Client: What chemical problem does this site on the Streptomyces SH3 domain-containing protein pose?

Consultant: It mixes greasy and polar groups. Strands and loops offer isoleucines and small residues beside asparagines and glutamates, so a binder must cover hydrocarbon without stranding hydrogen-bonding groups. None of these binders has been made or tested; structures and outcomes alike are computed.

Client: The target sequence is: MTKRSRPAAAAGLALGAALSLLGTAGTAEAAPAGTNGHATTVQAHSNLRDAPRTNSRIWGTTTKVTEAGVECYTRGQRVTAGGYTTDVWYLGTVIDYDIGHIYNNVWMWGGNVNVGADPAPGIPAC

The starting minibinder is: QYEKQIKEAIKKLKDPEIREKFIEKIKKNKVDDKSPPPRLDFELAKILKELGIIADVEVLKEIKKQFGL

Predicted structure:
């Protein structure tokens, strides 16, 4: 099943080039984990969690498509939602400019992150 | 209210060691006023977190103002 990427995330997908390719790709430039190099968005109604699984603490839940900076991915709990299945989870920072809040070091299920594929090319494994 | 966060962040950034590390991380991560806004904010948020500075969006705005970012 093809990962869904929505037009509302276009700015996020286009902006990630320099930072998202920190992982140029986990090769010679083996950039350290901890850069928010891949700018994208996370879908509305997405839980921002403390671990890459659904039985984990929720720091917050998005109410609309929200800016996200993805640092790295891991394979965690396999989840199926909205006809899409993945075990890829992204660690990153979510900035909710409407309420002025920054969620640092949150896990997002890959099906909610608008990066085109899971795992997204150019985002290193944690 | 963000007023308390701003005061605490500025207080920590007055510490010479913390301020030196902040400037060092800004340079290392190529954070500058030419970066697209979402990318700039993500890098700043990460740097401040690494330094133990609690910062929401209004704190980022103030720090960008004070450091010419």
């Amino acid at each position: 099943m093809t990962k869904r990427s929505r037009p509302a995330a276009a700015a996020g997908l286009a902006l990630g080039a320099a930072l998202s390719l920190l992982g140029t790709a986990g090769t010679a430039e083996a950039a350290p984990a901890g850069t928010n190099g891949h700018a994208t968005t996370v879908q509305a109604h997405s839980n921002l969690r403390d671990a890459p699984r659904t039985n984990s603490r929720i720091w917050g839940t998005t109410t609309k498509v929200t800016e996200a900076g993805v640092e790295c991915y891991t394979r965690g709990q396999r989840v199926t939602a909205g006809g899409y299945t993945t075990d890829v989870w992204y660690l990153g920072t979510v900035i909710d400019y409407d309420i002025g809040h920054i969620y640092n070091n949150v896990w997002m299920w890959g099906g909610n992150v608008n990066v085109g594929a899971d795992p997204a090319p150019g985002i290193p494994a944690c | 209210q963000y007023e308390k966060q701003i005061k605490e962040a500025i207080k920590k950034l007055k510490d010479p060691e913390i301020r030196e590390k902040f400037i060092e991380k800004i340079k290392k991560n190529k954070v500058d006023d030419k970066s697209p806004p979402p990318r700039l904010d993500f890098e700043l948020a990460k740097i401040l977190k690494e330094l133990g500075i609690i910062a929401d969006v209004e704190v980022l705005k103030e720090i960008k103002k004070q450091f010419g970012l």

With P38F, F42I, E43F and V57P together, would the binder be expected to hold on more firmly?

Consultant: No, far less firmly, in the prediction. Binder F42 normally covers a patch including target A68, G69, T93 and I95, while binder V57 meets target Y97, G100 and I102. The variant has no reliable placement, and no single change can be blamed. The start remains the running best.

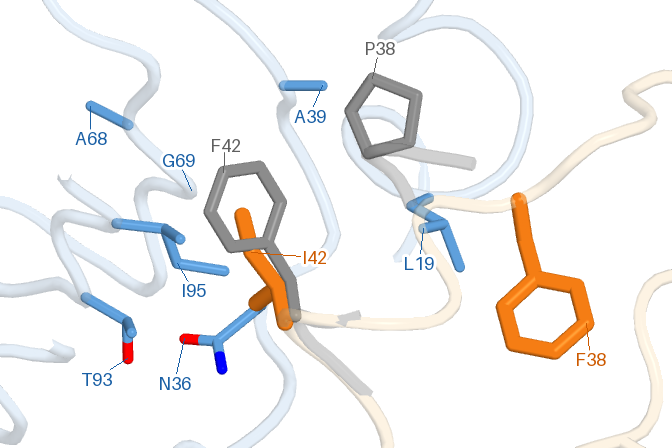
F42I and P38F laid onto the earlier pose near target A68, T93 and I95, with old side chains gray, new ones orange and target residues blue. Each close-up shows one of several predicted models, with close polar atoms joined by dashes; the description keeps to bonds found in a majority of the models.

Client: How would you characterise P38V alone?

Consultant: Predicted binding improves. Proline only grazes target E67 and Y97; valine rests against E67, and binder D41 gains packing with Y97. A branched side chain may fill this edge better. This becomes the running best.

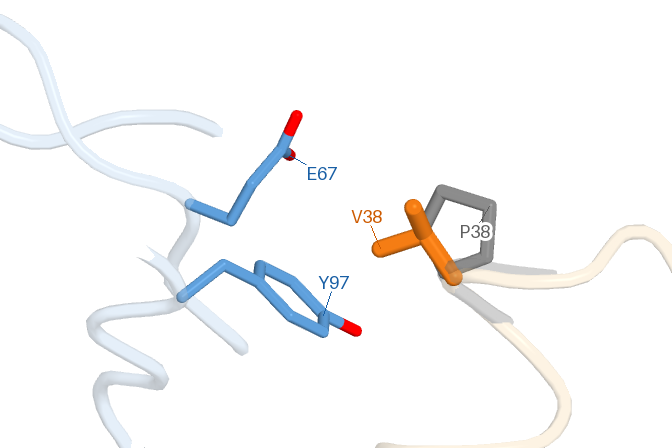
P38V near target E67 and Y97, with the old binder laid onto the new pose.

Client: If we make K49N, do we lose predicted affinity?

Consultant: No, the model has us gaining a great deal, so it stays. Both residues touch target N104 and hydrogen-bond to N105, while binder K46 now reaches target E71. A short, neutral amide plausibly suits these asparagines better than a flexible, charged lysine.

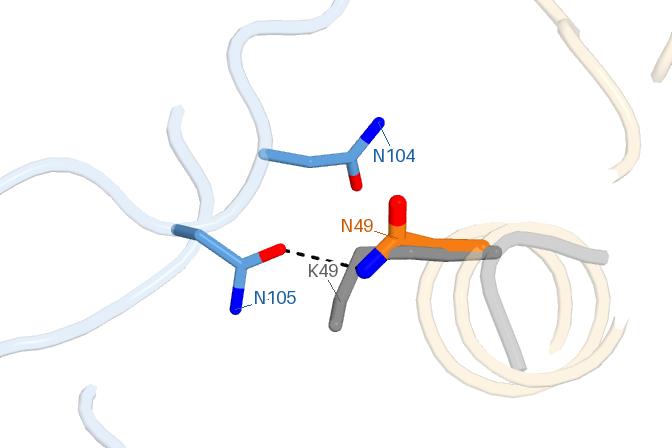
K49N beside target N104 and N105.

Client: Would V57S tighten the modelled grip?

Consultant: No, the predicted grip is much weaker. Serine keeps the backbone hydrogen bond to target G100 but loses valine's contact with Y97 and I102, and binder Y2 and D56 each lose a hydrogen bond. This spot apparently needs hydrocarbon.

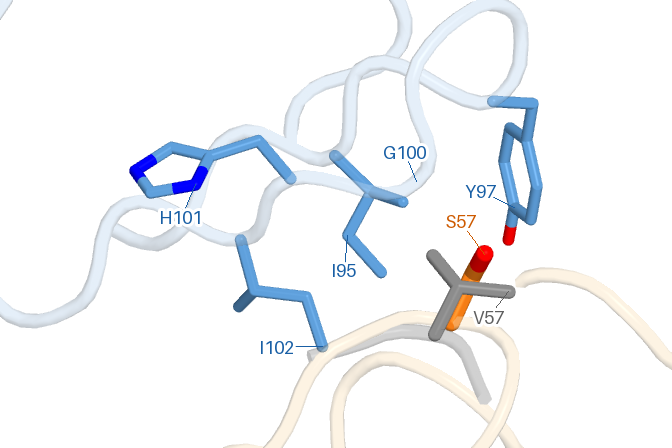
V57S among target Y97, G100 and I102.

Client: What is the outcome of D41E?

Consultant: Severely impaired binding is predicted. Glutamate retains aspartate's hydrogen bond to target Y97 and adds packing, so the contacts don't explain the loss.

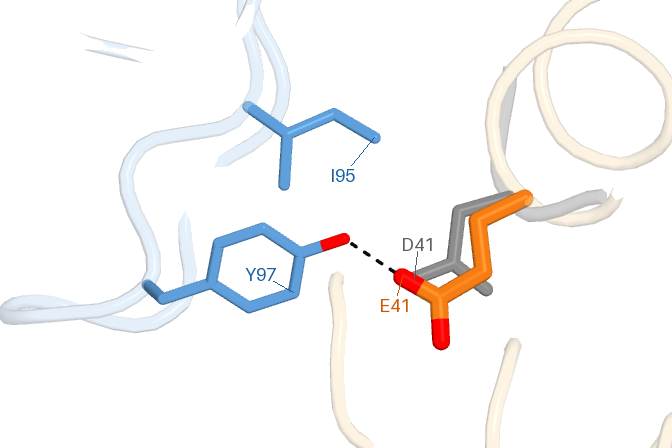
D41E near target I95 and Y97, with the old binder laid onto the new pose.

Client: Does D41W cost us predicted affinity?

Consultant: Yes, computed affinity falls steeply, and the binder finds no dependable position. Tryptophan may be too bulky where aspartate bonds to target Y97.

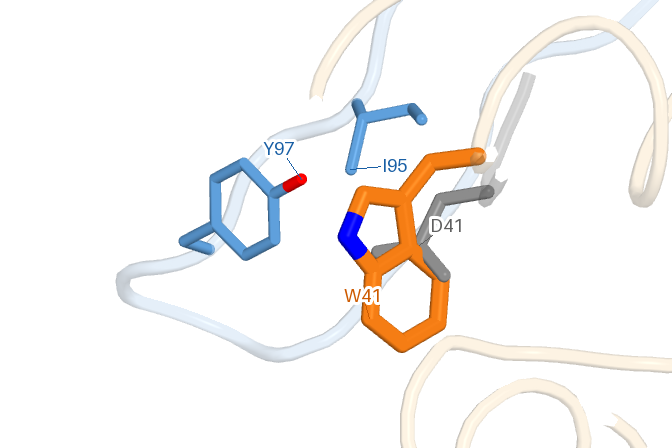
D41W near target I95 and Y97.

Client: Would F42I, I47Q, A55P and V57P together give a firmer predicted hold?

Consultant: No, a far weaker one is expected. The binder sits differently: its residue 42 leaves the I95 patch for target Y84, W109 and G111, and P55 meets target N114. Binder position 47 stays out of steady contact, and 57 loses its contacts. Proline lacks a backbone hydrogen to donate, which could disrupt pairing with target G100, but these changes cannot be separated.

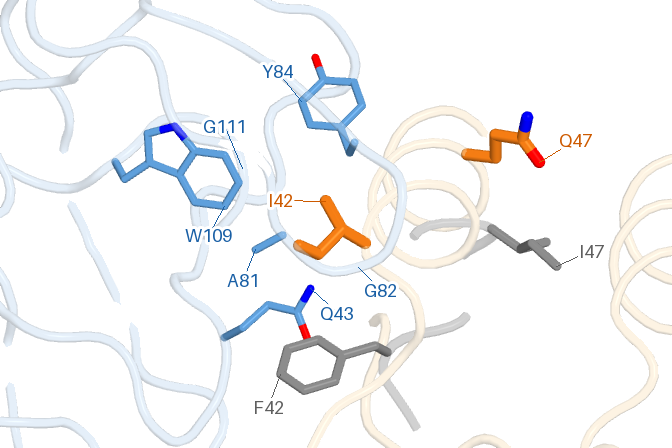
F42I and I47Q, with target Y84, W109 and G111 drawn and the old binder laid onto the new pose.

Client: Characterise R39K, F42L, N49D and D56F together.

Consultant: Predicted binding is badly impaired, with no trustworthy pose. Phenylalanine cannot reproduce binder D56's side-chain hydrogen bonding at target H101, and N49D puts a charge beside target N105. Either might hurt, but neither is isolated.

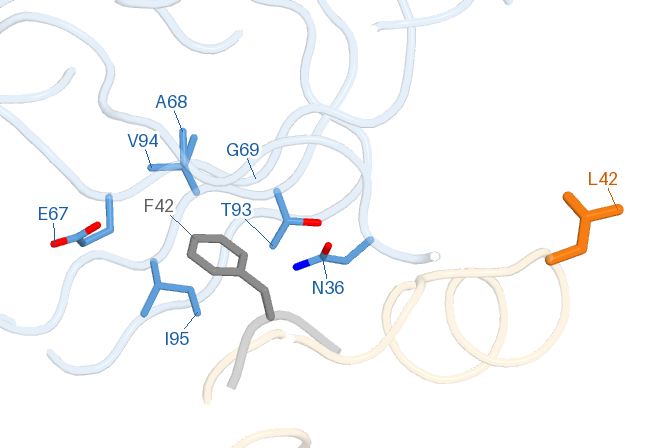
F42L laid onto the earlier pose near target A68, G69, T93 and I95.

Client: Do we give up predicted affinity with V38A?

Consultant: Yes, it falls in the model. In this comparison valine only brushes target E67 and Y97, and alanine brushes E67 alone. Since valine also beats proline, its branched shape may help, though the contact evidence is thin.

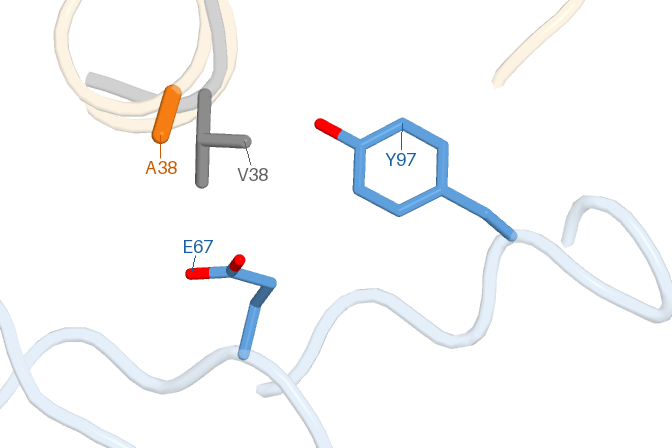
V38A near target E67 and Y97.

Client: Would L60F be expected to hold the target more firmly?

Consultant: No, much less firmly, by the prediction. Both side chains touch target I102, but binder A45 loses that same partner, and binder Y2 and K46 lose contacts too. The ring may crowd its neighbours.

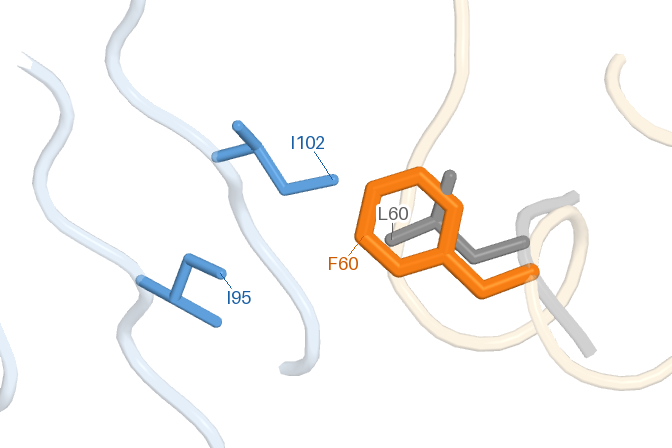
L60F near target I95 and I102.

Client: How does F42L fare by itself?

Consultant: Binding is predicted to improve, making a new running best. Leucine keeps target A68, G69, T93 and I95, gives up E67, and adds A39 and a backbone hydrogen bond to N36. Binder K46 also gains contact with N36. The smaller side chain may settle more closely; its earlier appearance in a losing group says little about it alone.

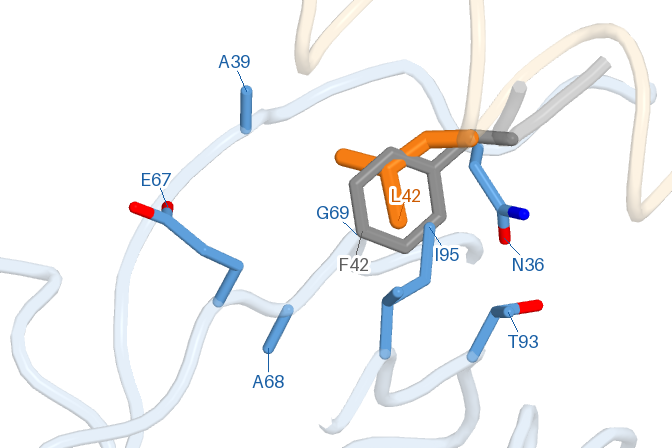
F42L among target N36, A39, A68, G69, T93 and I95.

Client: If we make A55S, does modelled affinity drop?

Consultant: Yes, predicted affinity drops sharply. Alanine hardly reaches target I102, whereas serine's backbone hydrogen-bonds to H101 and I102. But the binder shifts, losing contacts that include binder N49's bond to target N105. The new bonds seem not to repay that displacement.

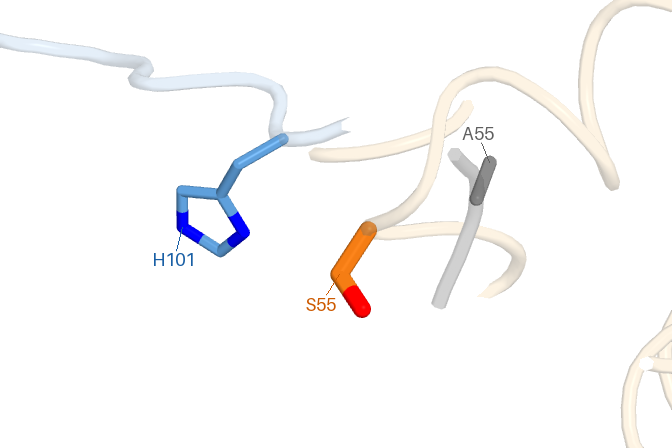
A55S near target H101, with the old binder laid onto the new pose.

Client: Would R39E, E43A, K46R and L60I together strengthen the predicted hold?

Consultant: Yes, it is computed to be firmer, and all four enter the running best. Binder R46 keeps lysine's salt bridge with target E71, loses G34 and T35, and adds packing on E71 and a hydrogen bond to N36's backbone. Binder position 39 loses its bond to target G37, 43 leaves T35, and 60 still touches I102. Arginine's ability to bond in several directions may help, but the credit belongs to the group.

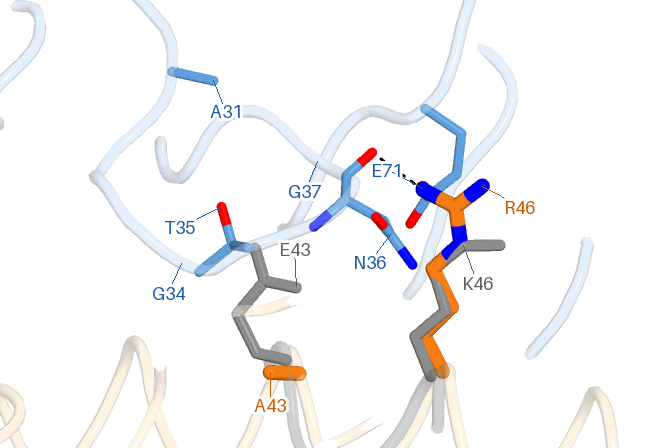
K46R and E43A near target T35, N36 and E71.

Client: Characterise the effect of N29W.

Consultant: Impaired binding is predicted. Binder N29 touches target G34, pairs backbones with T35 and hydrogen-bonds to N36. Tryptophan merely leans on N36, suggesting that bulk cannot replace those polar links.

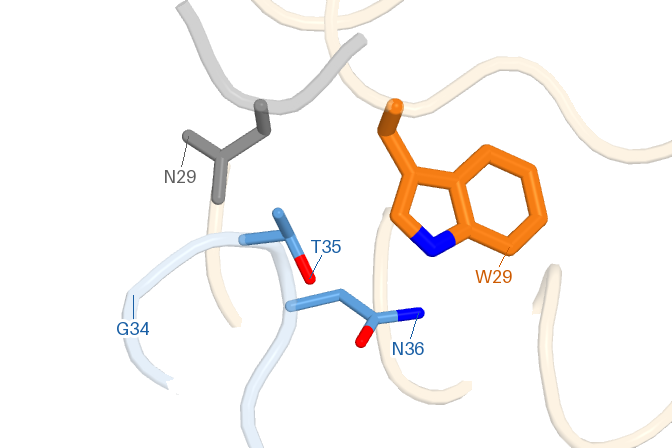
N29W beside target G34, T35 and N36.

Client: Do we lose predicted affinity with Y2R?

Consultant: No, computed affinity is roughly kept, and the running best stands. Tyrosine by now only skims target I99 and G100, and arginine has no steady partner. Binder D56 also loses its contacts with target H101 and I102; why that costs so little is unclear.

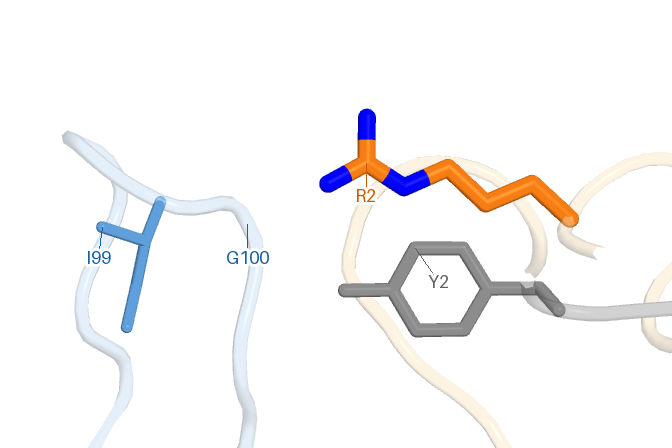
Y2R near target I99 and G100.

Client: Would D56E make the modelled hold firmer?

Consultant: No, it is predicted to loosen. Glutamate retains the bonds to target H101 and I102's backbone, and binder Y2 and N49 gain contacts. However, binder A45 loses target I102, and binder R46 loses packing on E71. The extra length may disturb the neighbouring helix's fit.

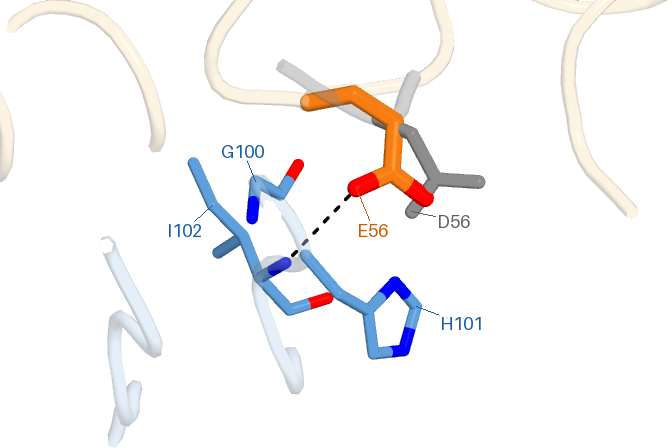
D56E beside target H101 and I102.

Client: What outcome does E50N give?

Consultant: Essentially unchanged binding, as predicted. Neither residue steadily touches the target, which probably explains it. E50 stays.

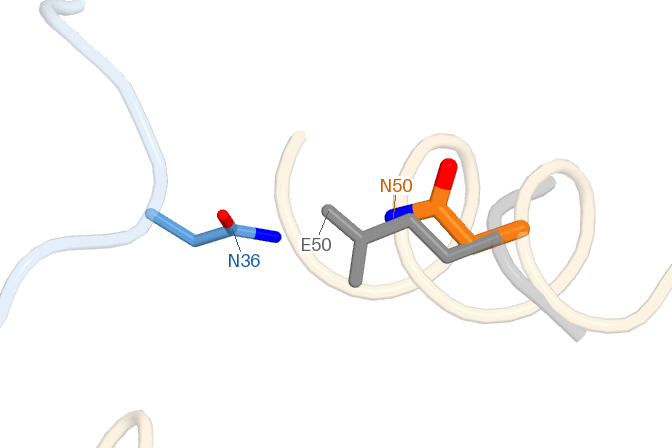
E50N with target N36.

Client: Does K30G sacrifice predicted affinity?

Consultant: No, it stays about level in the model. Lysine's contact with target G34 disappears, so it seems dispensable. Without a gain, K30 remains.

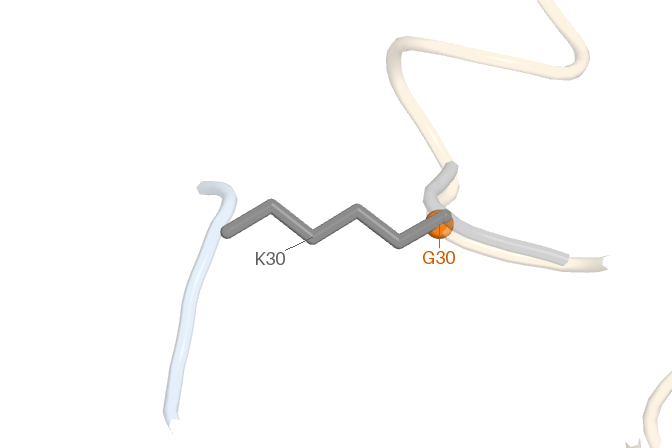
K30G, with the old binder laid onto the new pose and no target residue close enough to draw.

Client: Would D41H be expected to grip more firmly?

Consultant: No, the prediction is less firmly. Histidine keeps the hydrogen bond to target Y97 and adds packing, so again the contacts offer no explanation. Every replacement tried here is larger than aspartate, hinting at limited room.

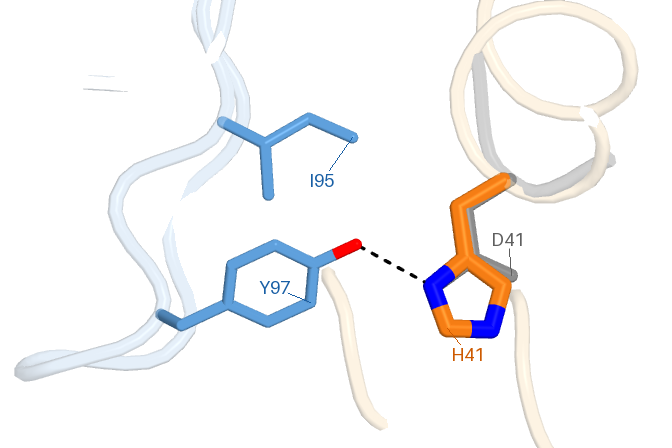
D41H near target I95 and Y97.

Client: Which design is best overall?

Consultant: The one carrying P38V, R39E, F42L, E43A, K46R, K49N and L60I. It is predicted to bind far better than the start, with a confidently modelled interface.

Its sequence is: QYEKQIKEAIKKLKDPEIREKFIEKIKKNKVDDKSPPVELDLALARILNELGIIADVEVIKEIKKQFGL

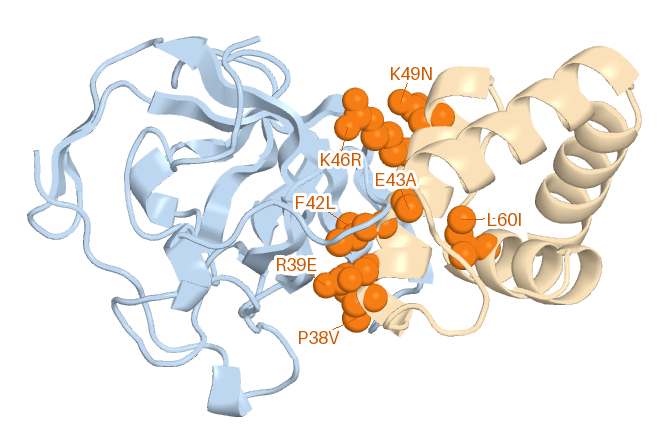
The final complex, with the target pale blue, the binder pale orange and side chains that differ from the start as orange spheres.

Client: So what does this target want from a binder?

Consultant: The predictions favor moderately sized hydrocarbon side chains: binder L42 over target T93 and I95, V57 against Y97 and I102, leucine or isoleucine at 60 against I102, and V38 beside E67. Around them, they favor short polar groups: binder D41 for target Y97, N49 for N105, D56 for H101, and N29 for the loop around N36. A positive residue at binder 46 pairs with target E71, though arginine's advantage is not isolated. Binder positions 2, 30 and 50 tolerate the changes tried.

The predictions argue against enlarging binder residues 29, 41, 56 or 60, shrinking 38 to alanine, or putting serine at 55 or 57. Extra contacts at one position are a poor guide when the rest of the interface loses its fit.